# Mutating a minibinder against a Streptomyces HNH nuclease domain protein

The target was an HNH nuclease domain-containing protein from Streptomyces.

Target sequence: MEREAYTRKEIGERDGWECGHCLTPVPREADPRDPRAPQVDHITAVVQGGADTRDNVTISHRYCNADRWGLGRRCTPAQAGERLARAVVVYEARRGAAR

Starting minibinder: MSLEEIGRRGAAAMEEVLVPRLREAAERKLREGRPEVGAAILEAAREAEEVLREMRRRGESSPSLQAALIRVRRRHREALRRR

Here is the predicted structure of the unmutated complex.
Amino acid sequence: MEREAYTRKEIGERDGWECGHCLTPVPREADPRDPRAPQVDHITAVVQGGADTRDNVTISHRYCNADRWGLGRRCTPAQAGERLARAVVVYEARRGAAR
Amino acid sequence: MSLEEIGRRGAAAMEEVLVPRLREAAERKLREGRPEVGAAILEAAREAEEVLREMRRRGESSPSLQAALIRVRRRHREALRRR
Repeated sequence: MEREAYTRKEIGERDGWECGHCLTPVPREADPRDPRAPQVDHITAVVQGGADTRDNVTISHRYCNADRWGLGRRCTPAQAGERLARAVVVYEARRGAAR
Repeated sequence: MSLEEIGRRGAAAMEEVLVPRLREAAERKLREGRPEVGAAILEAAREAEEVLREMRRRGESSPSLQAALIRVRRRHREALRRR
């Protein structure tokens, strides 16, 4: 089993903090529940035989990663950005209501 | 304009400028006397253009097209690191 040690910071710096899916900036820090939060995403999922290596990962937004396993794997960058923006609207509305 | 529209337009803008941005980077490397880096970036630009053209033709992406676009962008960054 091929595995490498890497950190989110390392992958983010390598990828210029641009999401692998929607191409827009990924913040270095965010509320864990924020759809924009930084995550490391496997390009080929481990359960589909993808290696856990630097070559097989990209920096991404939480929602760009989390949504991918449903119908999101067919999204172009613009479509992924639209889905993320929708999730952000919901997240911000809930934060505003909680205040 | 909704926050959804703003986000979609940002991603669409990045999608549209990717190939021009790569070509400009290649031209810069040629001017810097780094033709091997410039050539590598031009190859990445051609691949990005083909991937984006296929996405447009299909009206959607796929796992293989998503991976191809990620690899092209990474190749560009790797070429820049070689100085």

All structures and binding outcomes here are computed predictions, with no experiments behind them.

1. The first variant put arginine in place of Gln66, a third-helix residue that lay against target Arg73 and hydrogen-bonded to the backbone of target Arg73 and Cys75. The predicted interface became neither stronger nor weaker, so the starting design stayed. The arginine traded those bonds for a salt bridge with target Asp41 and hydrogen bonds to His21 and the Ile43 backbone. It also brought its positive charge near target Arg73, and the gains and costs probably cancelled.

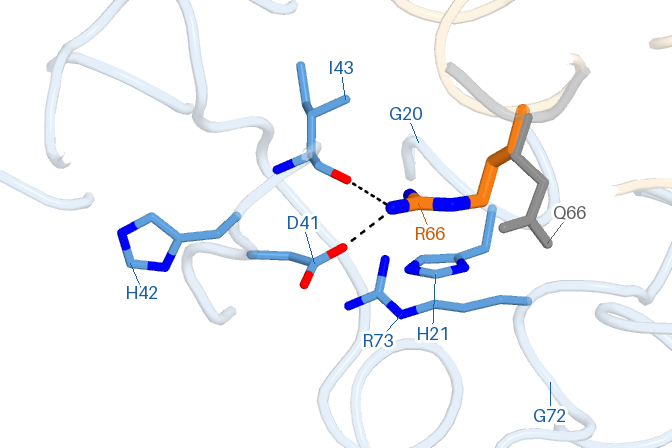
Arginine (orange) in place of Gln66 (gray), with target residues including His21, Asp41, Ile43 and Arg73 in blue. The close-ups each come from a single predicted structure, whose polar contacts are dashed; the discussion ignores those that don't recur across predictions.

2. Next came proline in place of Ala67, which grazed target Ile43 from the third helix. Binding was expected to fall sharply relative to the starting design, and no reliable binding arrangement emerged. Proline lacks a backbone amide hydrogen and may have distorted this contact-rich helix.

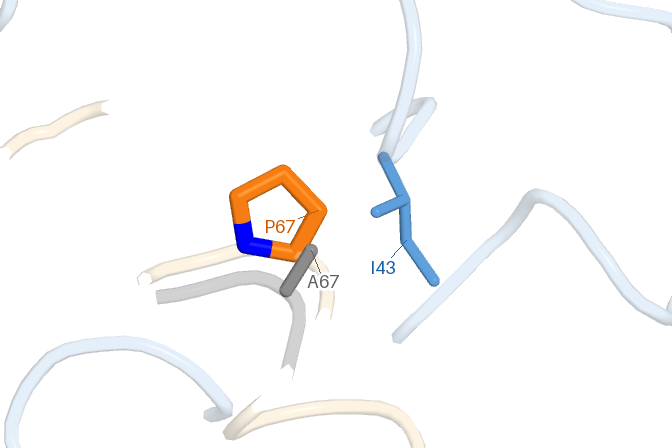
Proline in place of Ala67, beside target Ile43.

3. Asparagine went in place of Gly7, which only brushed target Gly81 and Ala85 from the first helix. The predicted outcome was a much less stable complex, whose geometry was uncertain. A short, polar amide may have been a poor match for this largely nonpolar spot.

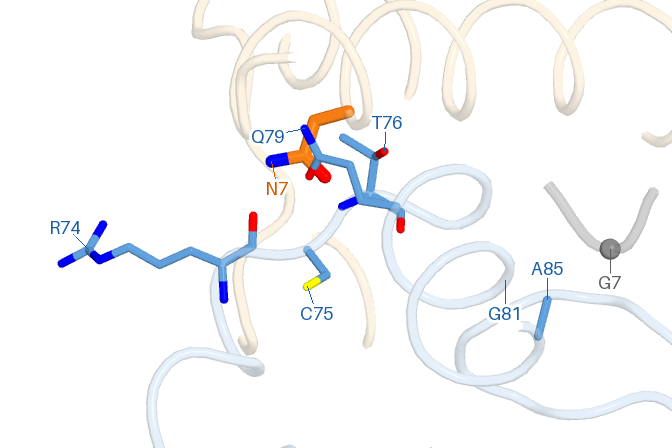
Asparagine in place of Gly7, overlaid on the earlier pose, with target residues including Gly81 and Ala85.

4. Isoleucine was tried in place of Leu69, a third-helix residue in faint contact with target Pro77. This yielded a binder predicted to grip far less firmly than the starting design, with no dependable placement on the target. So faint a contact hardly explains the loss, though isoleucine's branch next to the backbone may have fitted the helix poorly.

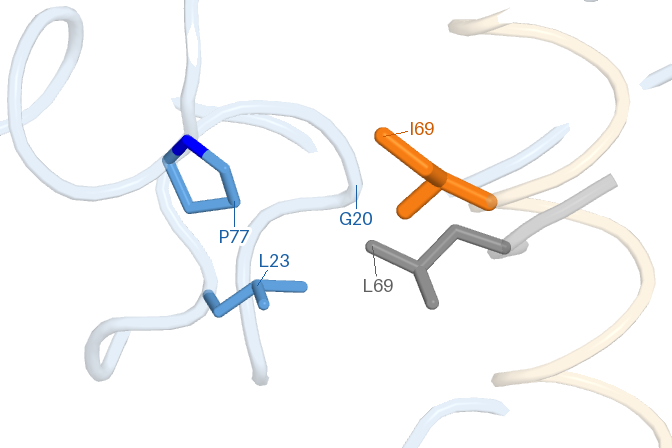
Isoleucine in place of Leu69, with target Gly20, Leu23 and Pro77.

5. Histidine went in place of Gly7, at the same light contact with target Gly81 and Ala85. According to the prediction, the binder was no better or worse at holding the target, and the mutation was not kept. The ring rested against target Arg36, Ala85 and Val88, but nearby contacts shifted and binder Glu4 lost its salt bridge with target Arg86. There was evidently room for a large side chain, though this partly polar one brought no net gain.

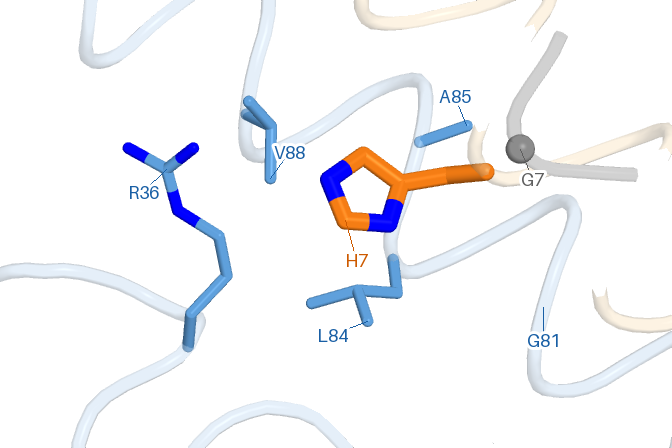
Histidine in place of Gly7, with target residues including Arg36, Ala85 and Val88.

6. Leucine was put in place of Ala11, a first-helix residue lightly touching target Cys22, Thr24, Pro77, Ala78 and Gly81. Under this mutation, the modelled interface became much weaker. The leucine found no consistent partner, while binder Leu3 lost target Val89 and binder Glu4 lost target Arg86. The space around the alanine was probably too tight for anything so bulky.

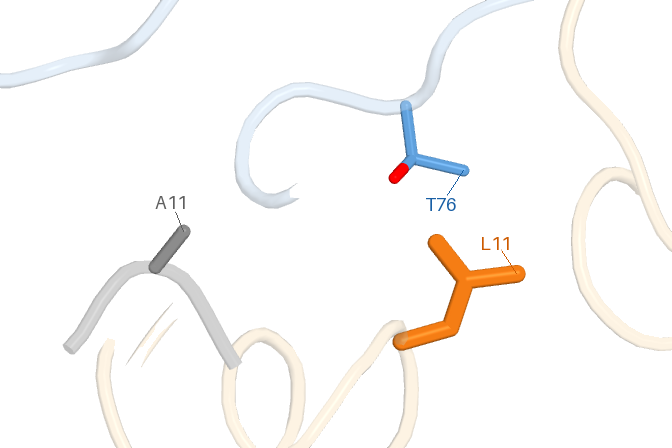
Leucine in place of Ala11, with the old binder overlaid on the new pose, near target Thr76.

7. Valine went in place of Ser61, in the loop before the third helix. The serine sat against target Arg74 and Cys75, making a backbone-to-backbone hydrogen bond with that arginine. Binding was expected to drop far below that of the starting design, and the variant could not be placed with confidence. A branched side chain may have disturbed the loop shape that the backbone pairing needed.

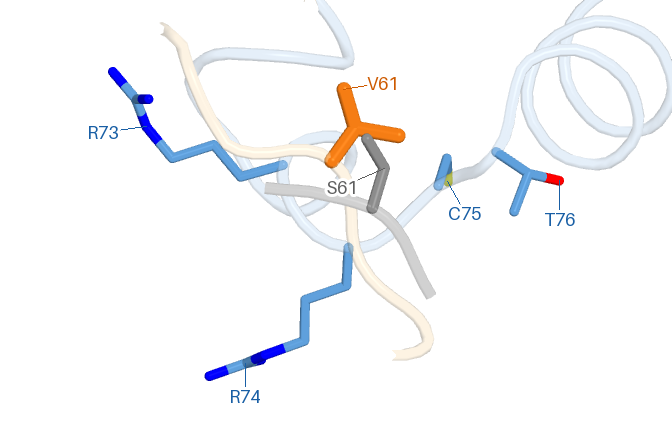
Valine in place of Ser61, with target Arg73, Arg74, Cys75 and Thr76.

8. This variant had leucine in place of Gly7, the residue skimming target Gly81 and Ala85. It was predicted to stabilize the complex and became the best design so far. Leucine settled against target Ala85 and Val88, while binder Ala11 gained firmer contact with target Gly81, and binder Leu69 with target Pro77. Binder Glu4 replaced Leu3 against target Val89 but lost its salt bridge with target Arg86. Leucine is nonpolar and favors helices, which may explain why it outdid asparagine and histidine.

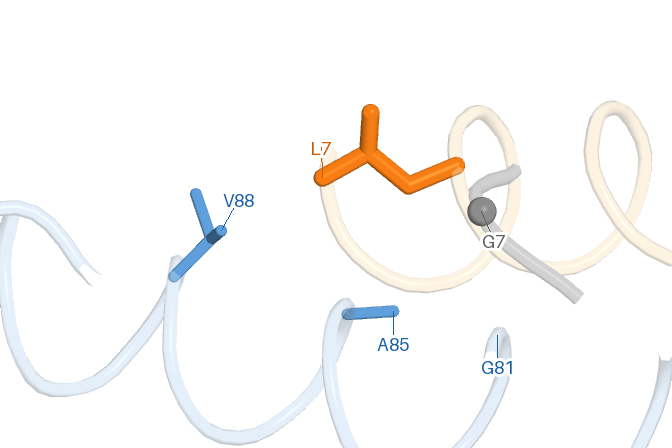
Leucine in place of Gly7, with target Gly81, Ala85 and Val88.

9. With Leu7 carried forward, glutamate was tried in place of Arg8, which leaned on target Glu82 from the first helix. The resulting binder was predicted to grip far less firmly than the best design so far, and its position was unresolved. Setting a negative charge beside target Glu82 likely turned attraction into repulsion.

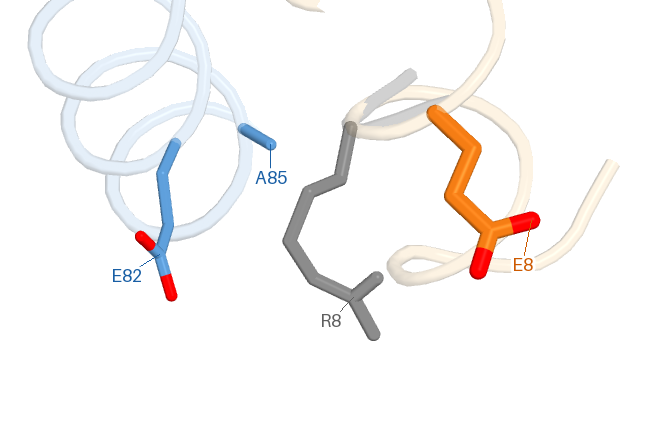
Glutamate in place of Arg8, overlaid on the earlier pose, with target Glu82 and Ala85.

10. Glycine went in place of Ala11, which now rested on target Gly81. According to the prediction, this made the binder worse at holding the target. The glycine only skimmed target Cys22, Thr24 and Ala78, and binder Leu69 lost its contact with target Pro77, although binder Arg8 gained a salt bridge with target Glu82. Alanine seemed the best fit, filling a small space that glycine left open and leucine overfilled.

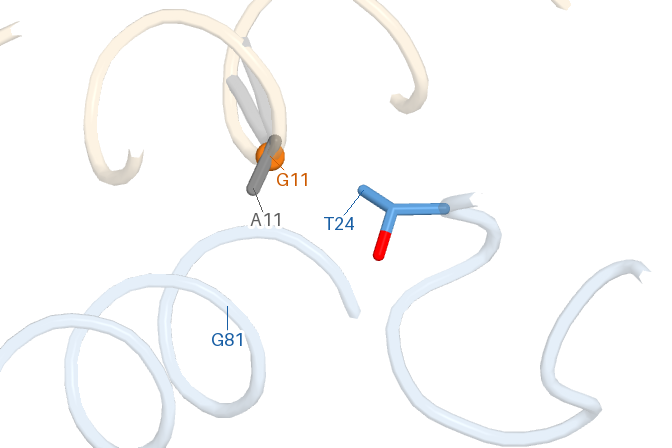
Glycine in place of Ala11, with target Thr24 and Gly81.

11. Lysine was put in place of Arg71, which lay against target Ile43 from the third helix. The predicted interface stayed about as strong, and the arginine was retained. The lysine made no lasting target contact, and binder Arg21 lost its salt bridge with target Glu18, suggesting that neither interaction was essential.

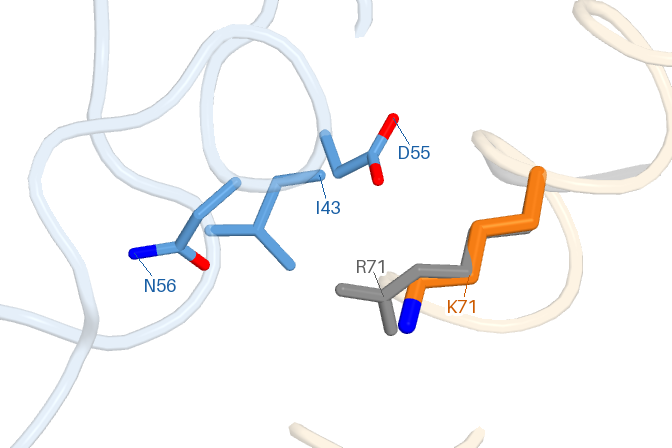
Lysine in place of Arg71, with target Ile43, Asp55 and Asn56.

12. Lysine went in place of Glu15, a first-helix residue that touched target Pro77 and Ala78 and hydrogen-bonded to the Ala78 backbone. Binding was expected to decrease steeply from the best design so far, with no trustworthy model of the complex. Those target residues begin a helix, where exposed backbone amides welcome a negative hydrogen-bond acceptor. Lysine could not have played that part.

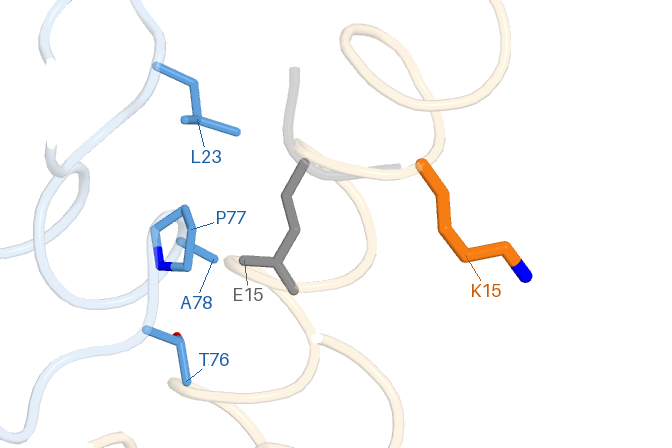
Lysine in place of Glu15, overlaid on the earlier pose, with target Leu23, Thr76, Pro77 and Ala78.

13. Tyrosine was tried in place of His76, a third-helix residue with no persistent target contact. The computed outcome was a more stable complex, and this became the best design so far. The tyrosine made no persistent contact either, but binder Arg81 gained a hydrogen bond to the backbone of target Glu13. Any benefit was presumably indirect, and the contacts do not reveal how it arose.

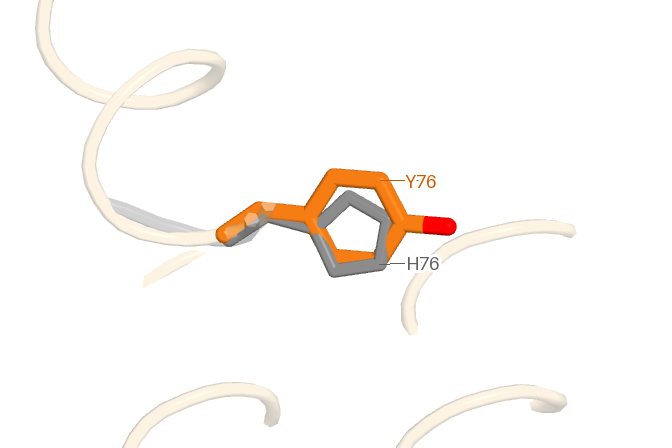
Tyrosine in place of His76, with no target residue close enough to be drawn.

14. With Leu7 and Tyr76 both present, glutamine went in place of Ser62, a loop residue whose backbone hydrogen-bonded to that of target Arg73. This gave a binder predicted to grip much less firmly, without a well-defined bound position. Serine often caps the start of a helix, so glutamine may have unsettled the turn that presented this backbone to the target.

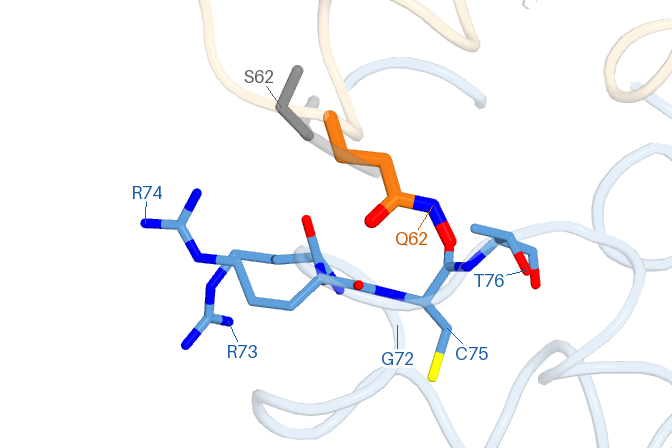
Glutamine in place of Ser62, with target Gly72 through Thr76.

15. Isoleucine was put in place of Glu15, which still touched target Pro77 and hydrogen-bonded to the backbone of target Ala78. The prediction made this binder far worse at holding the target, with no convincing complex. Like lysine, isoleucine has no side-chain acceptor, which points to the lost hydrogen bond as a shared cause.

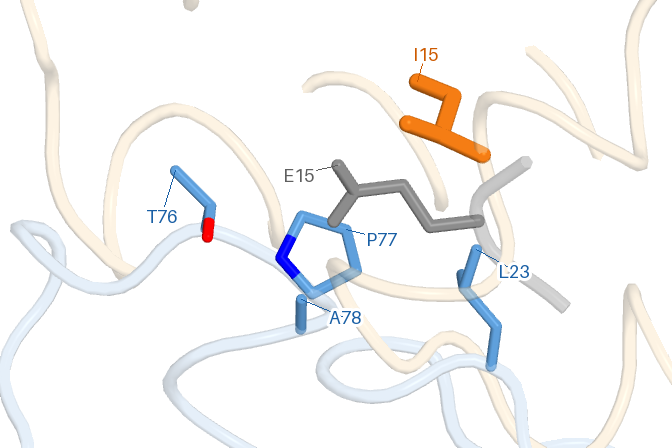
Isoleucine in place of Glu15, overlaid on the earlier pose, with target Leu23, Thr76, Pro77 and Ala78.

16. Proline went in place of binder Arg74, in the third helix. The arginine lay against target Arg14, despite their like charges, and against target Asp55, and it hydrogen-bonded to the backbone of target Asp55 and Val57. Under this mutation, the predicted interface became far weaker and the binder's placement doubtful. Proline removed the side chain's hydrogen-bond donors and probably bent the helix too, and the two effects could not be separated.

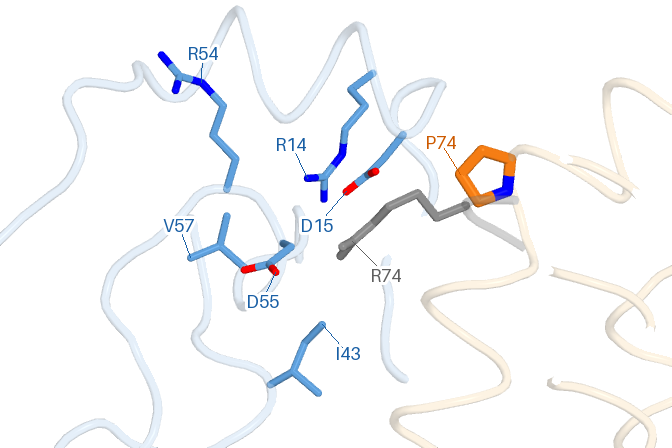
Proline in place of binder Arg74, with target residues including Arg14, Asp55 and Val57.

The best design overall came from variant 13, with leucine in place of Gly7 and tyrosine in place of His76. Its interface was modelled with confidence, and it was predicted to bind far better than the starting design.

Final sequence: MSLEEILRRGAAAMEEVLVPRLREAAERKLREGRPEVGAAILEAAREAEEVLREMRRRGESSPSLQAALIRVRRRYREALRRR

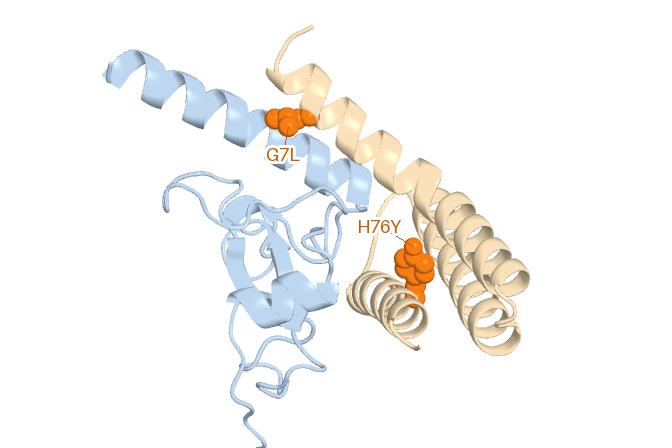
The final complex, with the target pale blue, the binder pale orange and the mutated side chains as orange spheres.

Along the binder's first helix, the predictions favored leucine at position 7 against target Ala85 and Val88, arginine at 8 beside target Glu82, a small alanine at 11 against target Gly81, and glutamate at 15 for the backbone of target Ala78. In the loop, they favored serines at 61 and 62, whose backbones paired with target Arg74 and Arg73.

In the third helix, they favored leucine at 69 against target Pro77, arginine at 74 for the backbone of target Asp55 and Val57, and tyrosine at 76, away from direct contact. Binder Ile70 covered target Gly20, Ile43 and Thr58, and binder Arg73 and Arg77 formed salt bridges with target Glu18, though these three positions went untested. Positions 66 and 71 tolerated the alternatives tried.

The predictions argued against proline in the third helix, asparagine at 7, reversed charges at 8 or 15, bulk or glycine at 11, isoleucine at 15 or 69, and larger side chains in place of the loop serines.